Changing a minibinder against Endonuclease V

The target is bacterial Endonuclease V.

Target sequence: MIAALDVHYTDTAAQAAAIVFKEWQSEEPIASRTATEEPVAAYEPGKFYRRELSPLLRVITQIGFDVHTYVIDGYCHLSRDLTPGLGAYLHRSLTQPAVIVGVAKNRYRDSEHAVEVFRANSKRPLFVTAIGIEYNVAAQHIQSMAGQFRIPKMLKAADGLARGLK

Starting minibinder sequence: MKTIKQQLREMAEYLAKKYPQAEETKNEVLKLLRASKGDTISKVDAHDAIELLKSFVDHSVLDFAIKKRARAFLEGLE

Structure prediction before any mutation:
Amino acid sequence: MIAALDVHYTDTAAQAAAIVFKEWQSEEPIASRTATEEPVAAYEPGKFYRRELSPLLRVITQIGFDVHTYVIDGYCHLSRDLTPGLGAYLHRSLTQPAVIVGVAKNRYRDSEHAVEVFRANSKRPLFVTAIGIEYNVAAQHIQSMAGQFRIPKMLKAADGLARGLK
Amino acid sequence: MKTIKQQLREMAEYLAKKYPQAEETKNEVLKLLRASKGDTISKVDAHDAIELLKSFVDHSVLDFAIKKRARAFLEGLE
């Protein structure tokens, strides 16, 4: 299975969502999950991505399927020098090995290591990184995903579910 | 009876007037809006403009009331 993950924050909650689908081109999920917790402190030195990572790991425990690939909103690594991003921290935290595909909506600073993916007739790319799969292969998968907009249908569904929409 | 293009322009300009750090986001939104003439905008460009504004609102330190209203406004355009 493939799972698209996202987290949304309010002043009282962090809500993680998982959209589970079978194939990259899937038009519909086979399952959806949420997990809600109180937000972790926004910043602690040496504790990078704690705010995002904790709710993501919680929702992963709710999935109930073997997931070979997770798709996150963000970078796996922030640079060619493999400075860890959210995806790298998630990958290290998994109890079962899985591929991580990072799909960022905005370029991280002046970075150039991510593969740019243009979907539909959008003039703005997505920025694809990966762990456990080649960047160009991950980018081809993201290119192939269902939807008529820059953001794939399954990723938009994860964002919406995290926000409490639908 | 404002068009979606007019509403996107107004939100971008409002945020940039209130918050100098929104200037770059405003410029990117306006670039998308100028890609079509008159009061029209393609569904794809409107979607991209909405996502630009949502990203700014979600990742910036803004007054809580403004952040809440901007989120609701942008979700209503989708």

All structures and binding effects described here are computed, not measured.

If L32E + V44F + F64Y is engineered into the starting binder, the target is predicted to find it a far looser partner. Originally, binder L32 grazes target R124, V44 rests against target S122, and F64 lies against target D11. The variant cannot be placed reliably on the target. Phenylalanine may be too bulky for the valine's place, but no single swap can be blamed. The start remains the working design.

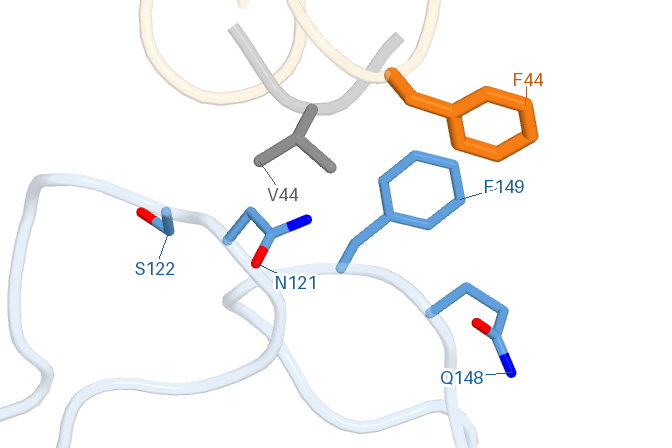
V44F is overlaid on the earlier pose near target S122 and F149, with the old side chain gray, the new one orange and target residues blue. Each close-up shows one of several predicted models, with close polar atoms joined by dashes; only those that persist from model to model count as bonds in the text.

When you put K43R + H47R + E51S into the binder, predicted affinity falls sharply. Binder K43 and H47 had leaned on target F149, while E51 formed a salt bridge with target K156. No dependable bound arrangement emerges, plausibly because adding positive charge and removing an acid suits this basic surface poorly. The swaps are dropped.

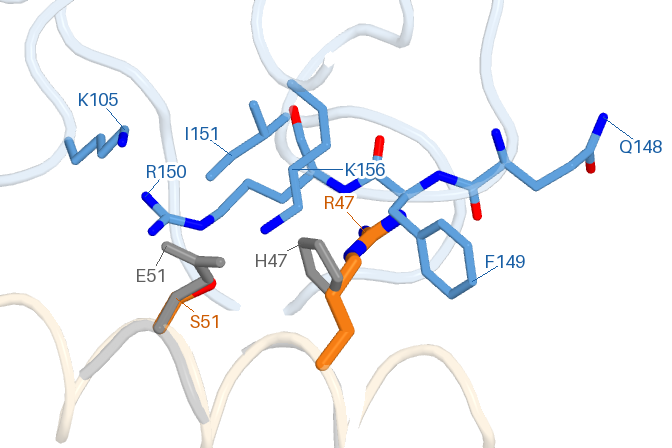
E51S and H47R are overlaid on the earlier pose near target F149, I151 and K156.

Against the working design, E75Q likely wins on predicted binding. In the binder's fourth helix, E75 formed a salt bridge with target R163, whereas the neutral glutamine settles against target L165. An exposed salt bridge can be worth little in water, and the new packing may more than repay its loss. E75Q is kept.

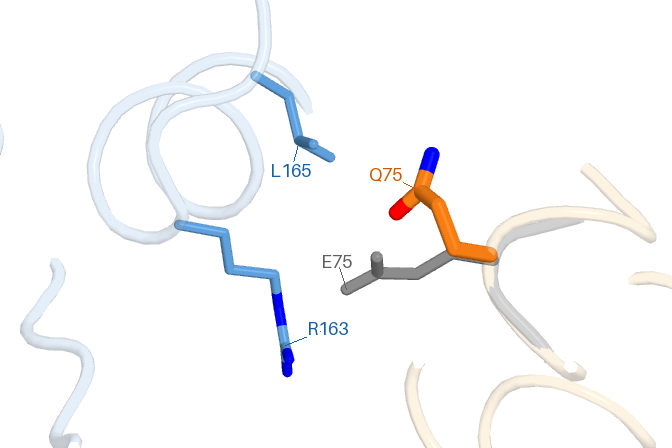
E75Q is shown with target R163 and L165.

If K37P + S55D + R69E is tested, it is expected to come out ahead of the working design. Binder position 55, in the third helix, hydrogen bonds to target N106 as either serine or aspartate, and the charged aspartate may be the better acceptor. Binder positions 37, in a loop, and 69, in the fourth helix, have no lasting target contact before or after. They could still help by stiffening the loop or shifting overall charge, so the credit cannot be assigned. All three carry forward.

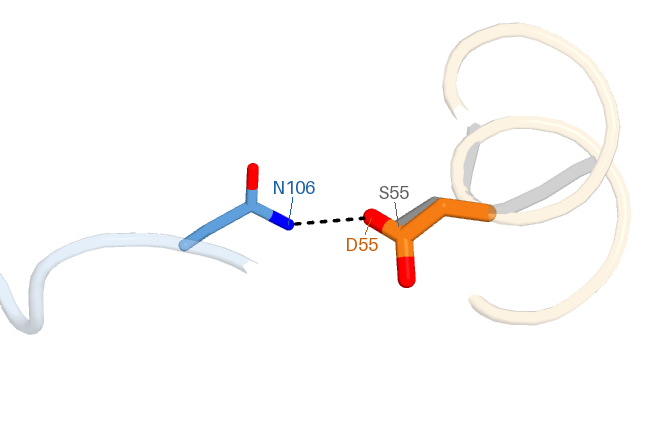
S55D is shown with target N106.

Carrying D48E + Q75S + E78Q, the binder is greatly impaired in modelled binding relative to the working design. Binder D48 had hydrogen bonded to target S122, touched R124 and paired with R150. Binder Q75 lay against target L165, and E78 paired with target K156. The variant's placement is uncertain. A longer acid at 48 might upset a close fit, though the other swaps could matter as much. None is kept.

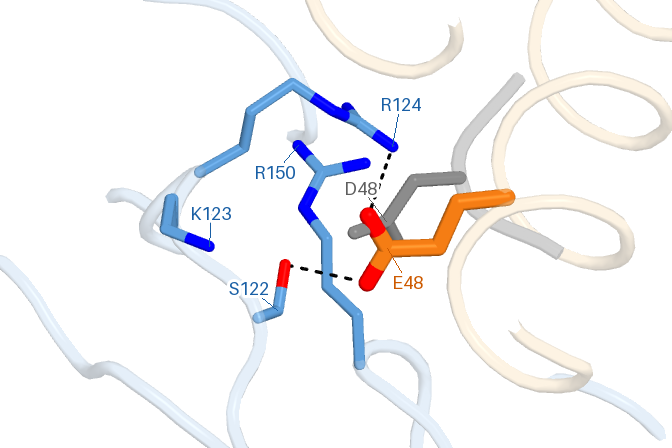
D48E is shown with target S122, R124 and R150.

This round modifies the binder through F64K, and its predicted affinity falls. The binder's phenylalanine lay against target D11, and the lysine makes a salt bridge with that same residue. Matching charges looks attractive, but a flexible lysine apparently does not make up for the ring's broad surface. F64 stays.

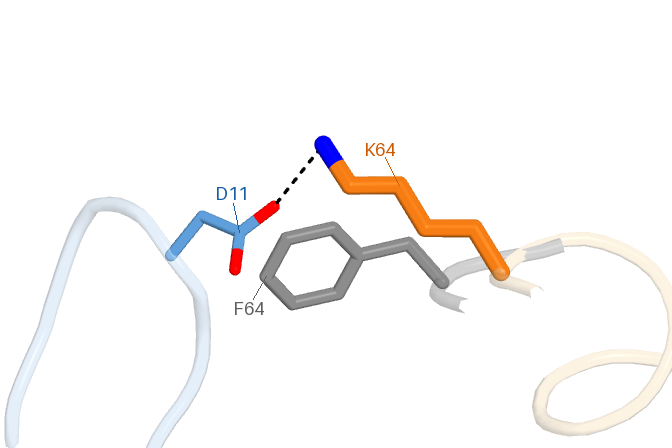
F64K is shown with target D11.

If D48N + E51Q + L52W is built in, the target is expected to find the binder a much looser partner. In the working design, D48 pairs with target R150, E51 pairs with target K105 and K156, and L52 rests on target R124. The variant yields no trustworthy complex. Neutralizing the acids, crowding the site with tryptophan, or both could be responsible, and the set is discarded.

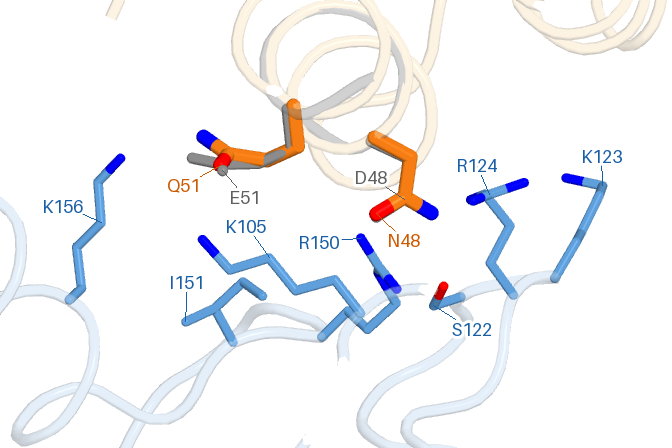
D48N and E51Q are overlaid on the earlier pose near target K105, R150 and K156.

When you put E51L alone into the binder, computed affinity drops steeply. The salt bridges to target K105 and K156 vanish, and leucine only brushes target I151 and K156. Elsewhere, binder A35 gains contact with target K123 and binder K54 no longer sits near the like charge of target R163, but binder H47 and Q75 lose their hold on target I151 and L165, respectively. The acid seems to help seat the whole interface, so E51 stays.

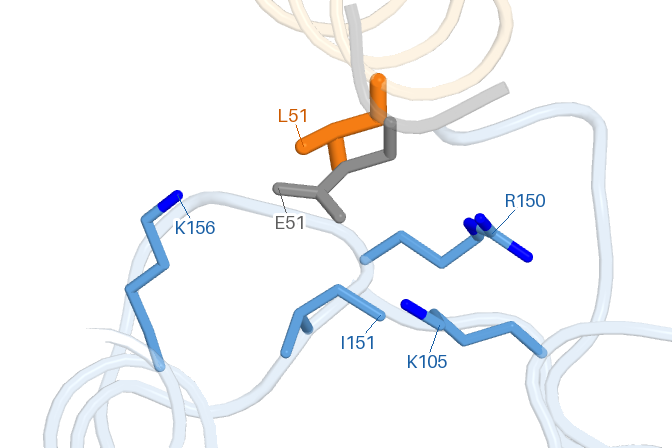
E51L is shown with target K105, I151 and K156.

Against the working design, A35E + E51R + H59Y likely loses heavily on predicted binding. Beforehand, binder A35 just reaches target K123, and binder H59 has no regular partner. The new contacts cannot be read with confidence. Arginine at 51 would face the target's lysines with a repelling charge, which fits the previous round, although it is not isolated here. All three are dropped.

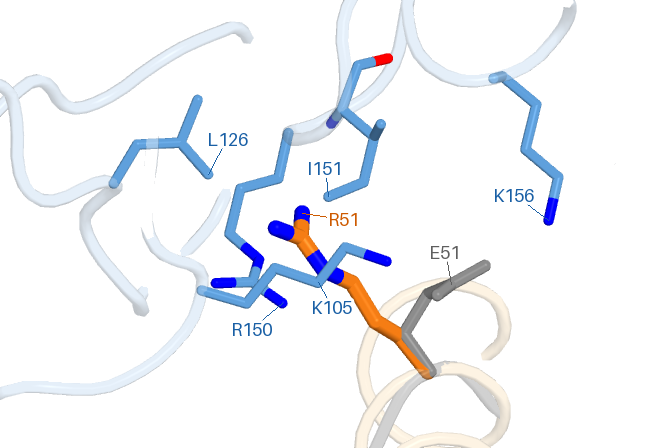
E51R is overlaid on the earlier pose near target K105, R150 and K156.

If H47Y + L52F + D58E is tested, it is predicted to finish far behind the working design. All three sit in the binder's third helix, where H47 meets target F149 and I151, L52 meets target R124, and D58 pairs with target R163. No convincing docked structure results. Each swap enlarges a side chain, so this face may have little spare room. The working design stands.

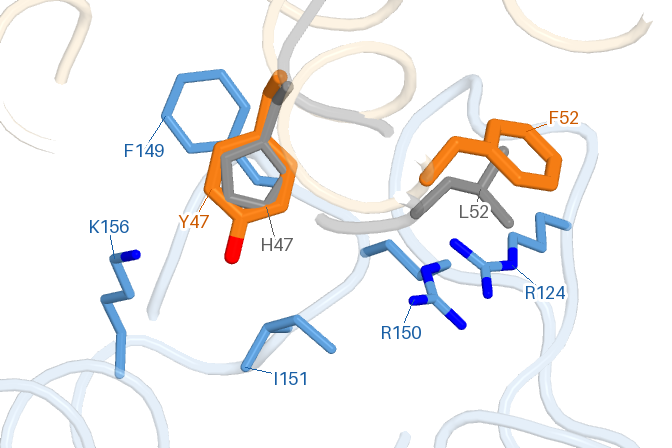
H47Y and L52F are shown with target R124, F149 and I151.

Carrying D45Y, the binder is severely impaired in predicted binding. Binder D45, in the third helix, made a salt bridge with target K123, and this swap alone leaves the complex without a reliable arrangement. Lost charge or added bulk could each explain that. D45 is retained.

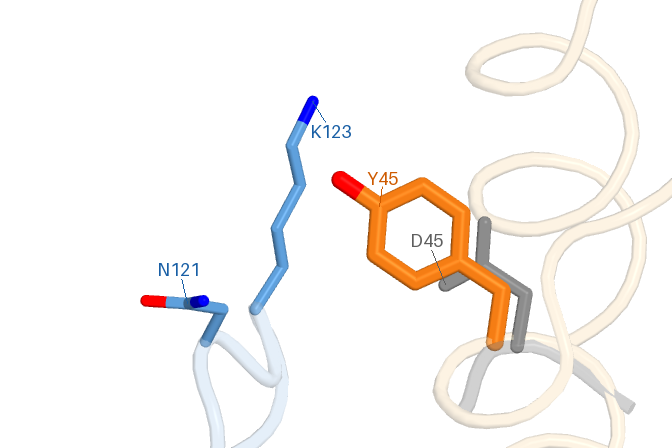
D45Y is shown with target N121 and K123.

The binder is next modified through R71D, and its computed affinity holds about steady. Binder R71, in the fourth helix, sat near the like charge of target R163. Aspartate removes that repulsion but finds no lasting partner, which may be why no clear gain follows. The working design keeps R71.

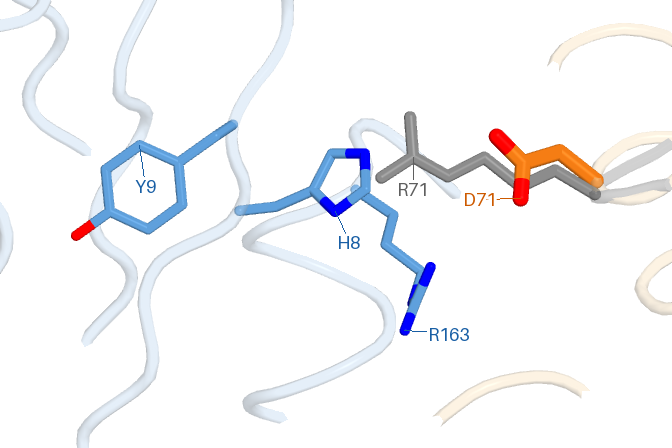
R71D is shown with target H8, Y9 and R163.

If D58G is engineered in, the target is predicted to find the binder a far looser partner. Glycine gives up the salt bridge to target R163, and the losses spread: binder E28 parts from target R124, binder H47 from target I151, and binder D48 loses its salt bridge to target R150. D58 may anchor the helix, and glycine may also make that helix less stable. The swap is rejected.

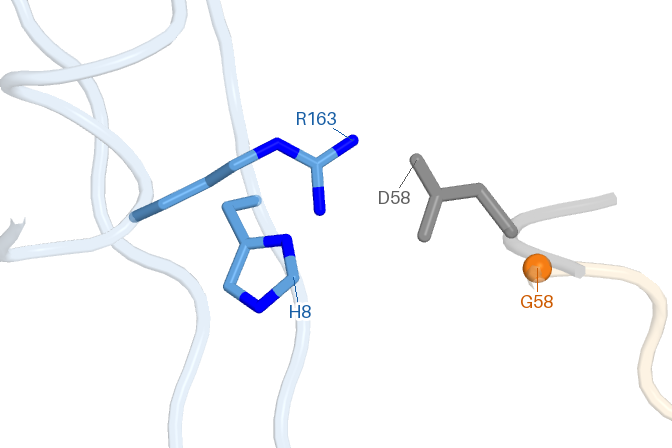
D58G is shown with target H8 and R163.

When you put D55I into the binder, modelled affinity falls a long way. Serine and aspartate at this binder position both hydrogen bond to target N106, which an isoleucine side chain cannot do. The variant has no well-defined placement, but the result suggests that a small polar residue belongs here. D55 stays.

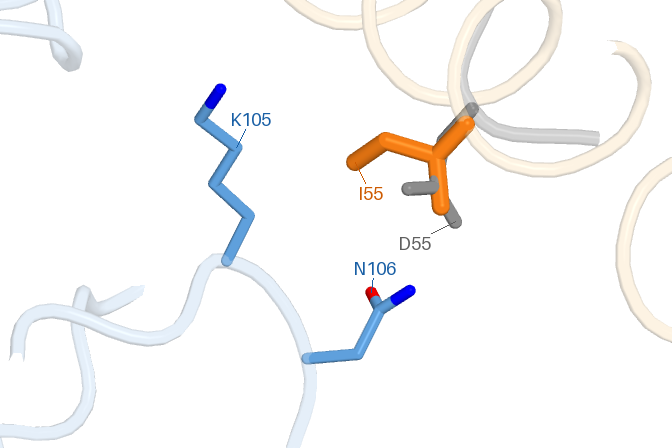
D55I is shown with target K105 and N106.

Against the working design, H47Q likely wins on computed binding. The binder's histidine touched target F149 and I151, while glutamine keeps only F149, so the contacts do not explain the gain. A flexible, neutral amide may simply fit more easily than a ring. H47Q joins the working design.

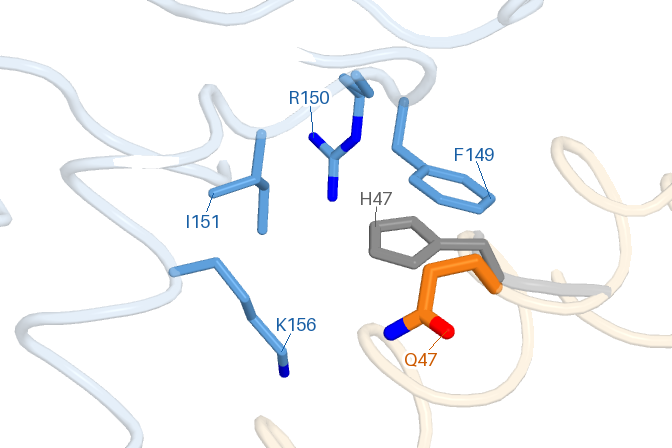
H47Q is shown with target F149 and I151.

If Q47S is tested, it is expected to come out behind the new working design. Serine still touches target F149, but being shorter it probably covers less of that ring than glutamine does. The binder keeps Q47.

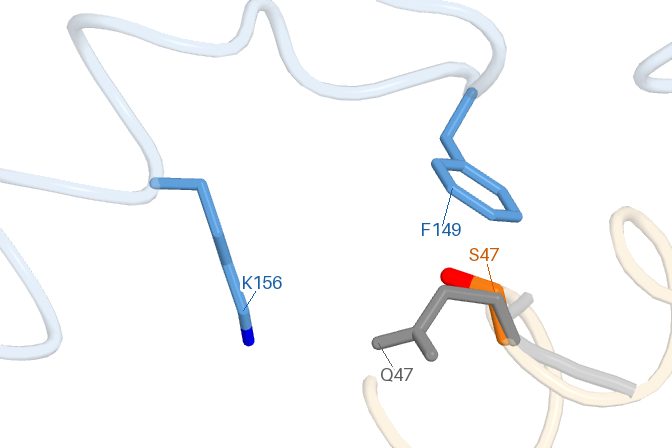
Q47S is shown with target F149 and K156.

Carrying D58Y + R71L + E78W, the binder is much impaired in predicted binding. The swaps remove the acids that paired with target R163 and K156, along with binder R71, which by now rests against target H8. The variant's own contacts are uncertain. Losing D58 was costly by itself and may be enough to account for this, though the other swaps are not cleared. None carries forward.

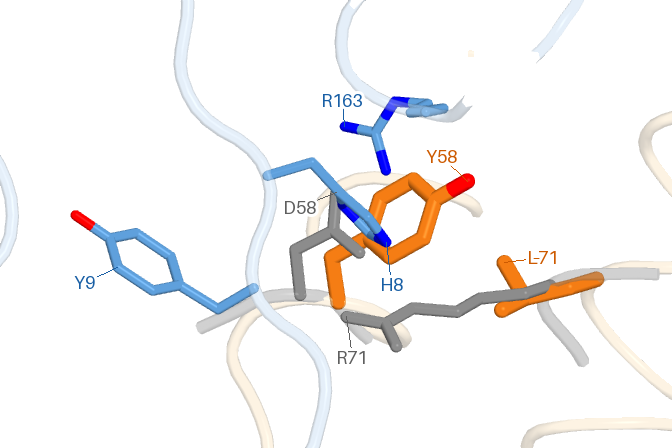
D58Y and R71L are shown with target H8, Y9 and R163.

This round modifies the binder through D45N + L52F + Q75V, and its predicted affinity falls sharply. The old side chains met target K123, R124 and L165, respectively, and the new ones cannot be located with any assurance. The result agrees with a need for charge at binder position 45 and limited room at 52, without proving either. The set is dropped.

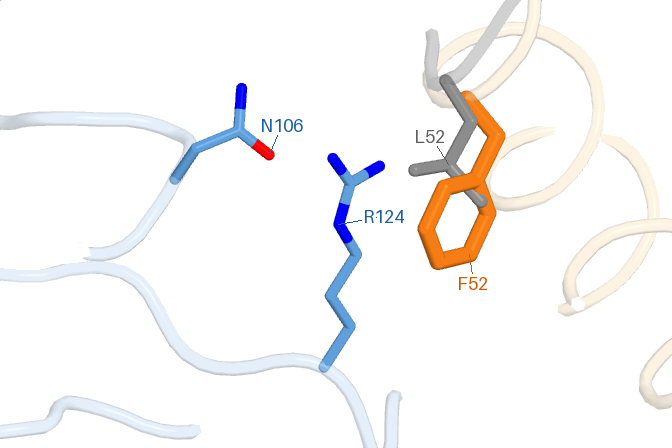
L52F is shown with target N106 and R124.

The best design overall carries K37P + H47Q + S55D + R69E + E75Q. It is predicted to bind far better than the start, and its interface is modelled with confidence.

Final sequence: MKTIKQQLREMAEYLAKKYPQAEETKNEVLKLLRASPGDTISKVDAQDAIELLKDFVDHSVLDFAIKKEARAFLQGLE

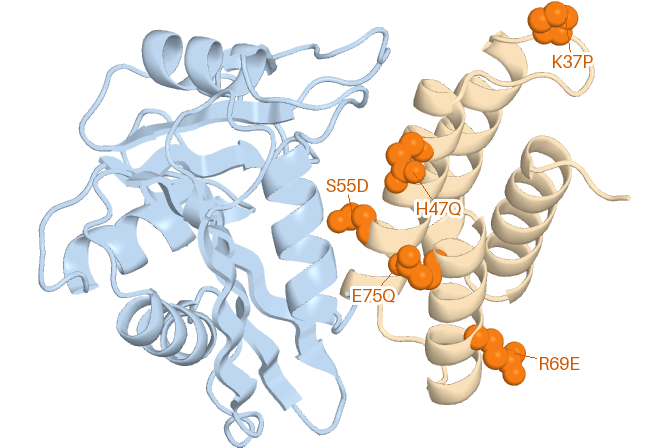
The whole final complex is shown with the target pale blue, the binder pale orange and the side chains that differ from the start as orange spheres.

The predictions favor a binder whose third helix presents acids to this basic target surface: D45 to target K123, D48 to target R150 and S122, E51 to target K156, and D58 to target R163. Single swaps support the importance of binder positions 45, 51 and 58, while 48 was changed only alongside others. Binder E28 and E78 add salt bridges to target R124 and K156.

Around those acids, the predictions favor a small hydrogen bonding residue at binder position 55 for target N106, glutamine at 47 for target F149, glutamine at 75 for target L165, and phenylalanine over lysine at 64 beside target D11. They disfavor replacing the third helix's acids with hydrophobic residues or glycine and, less certainly, adding bulk or positive charge to that face. Nor do they reward every salt bridge: at binder positions 64 and 75, a neutral side chain that packs against the target is predicted to do better than a charged one that pairs with it.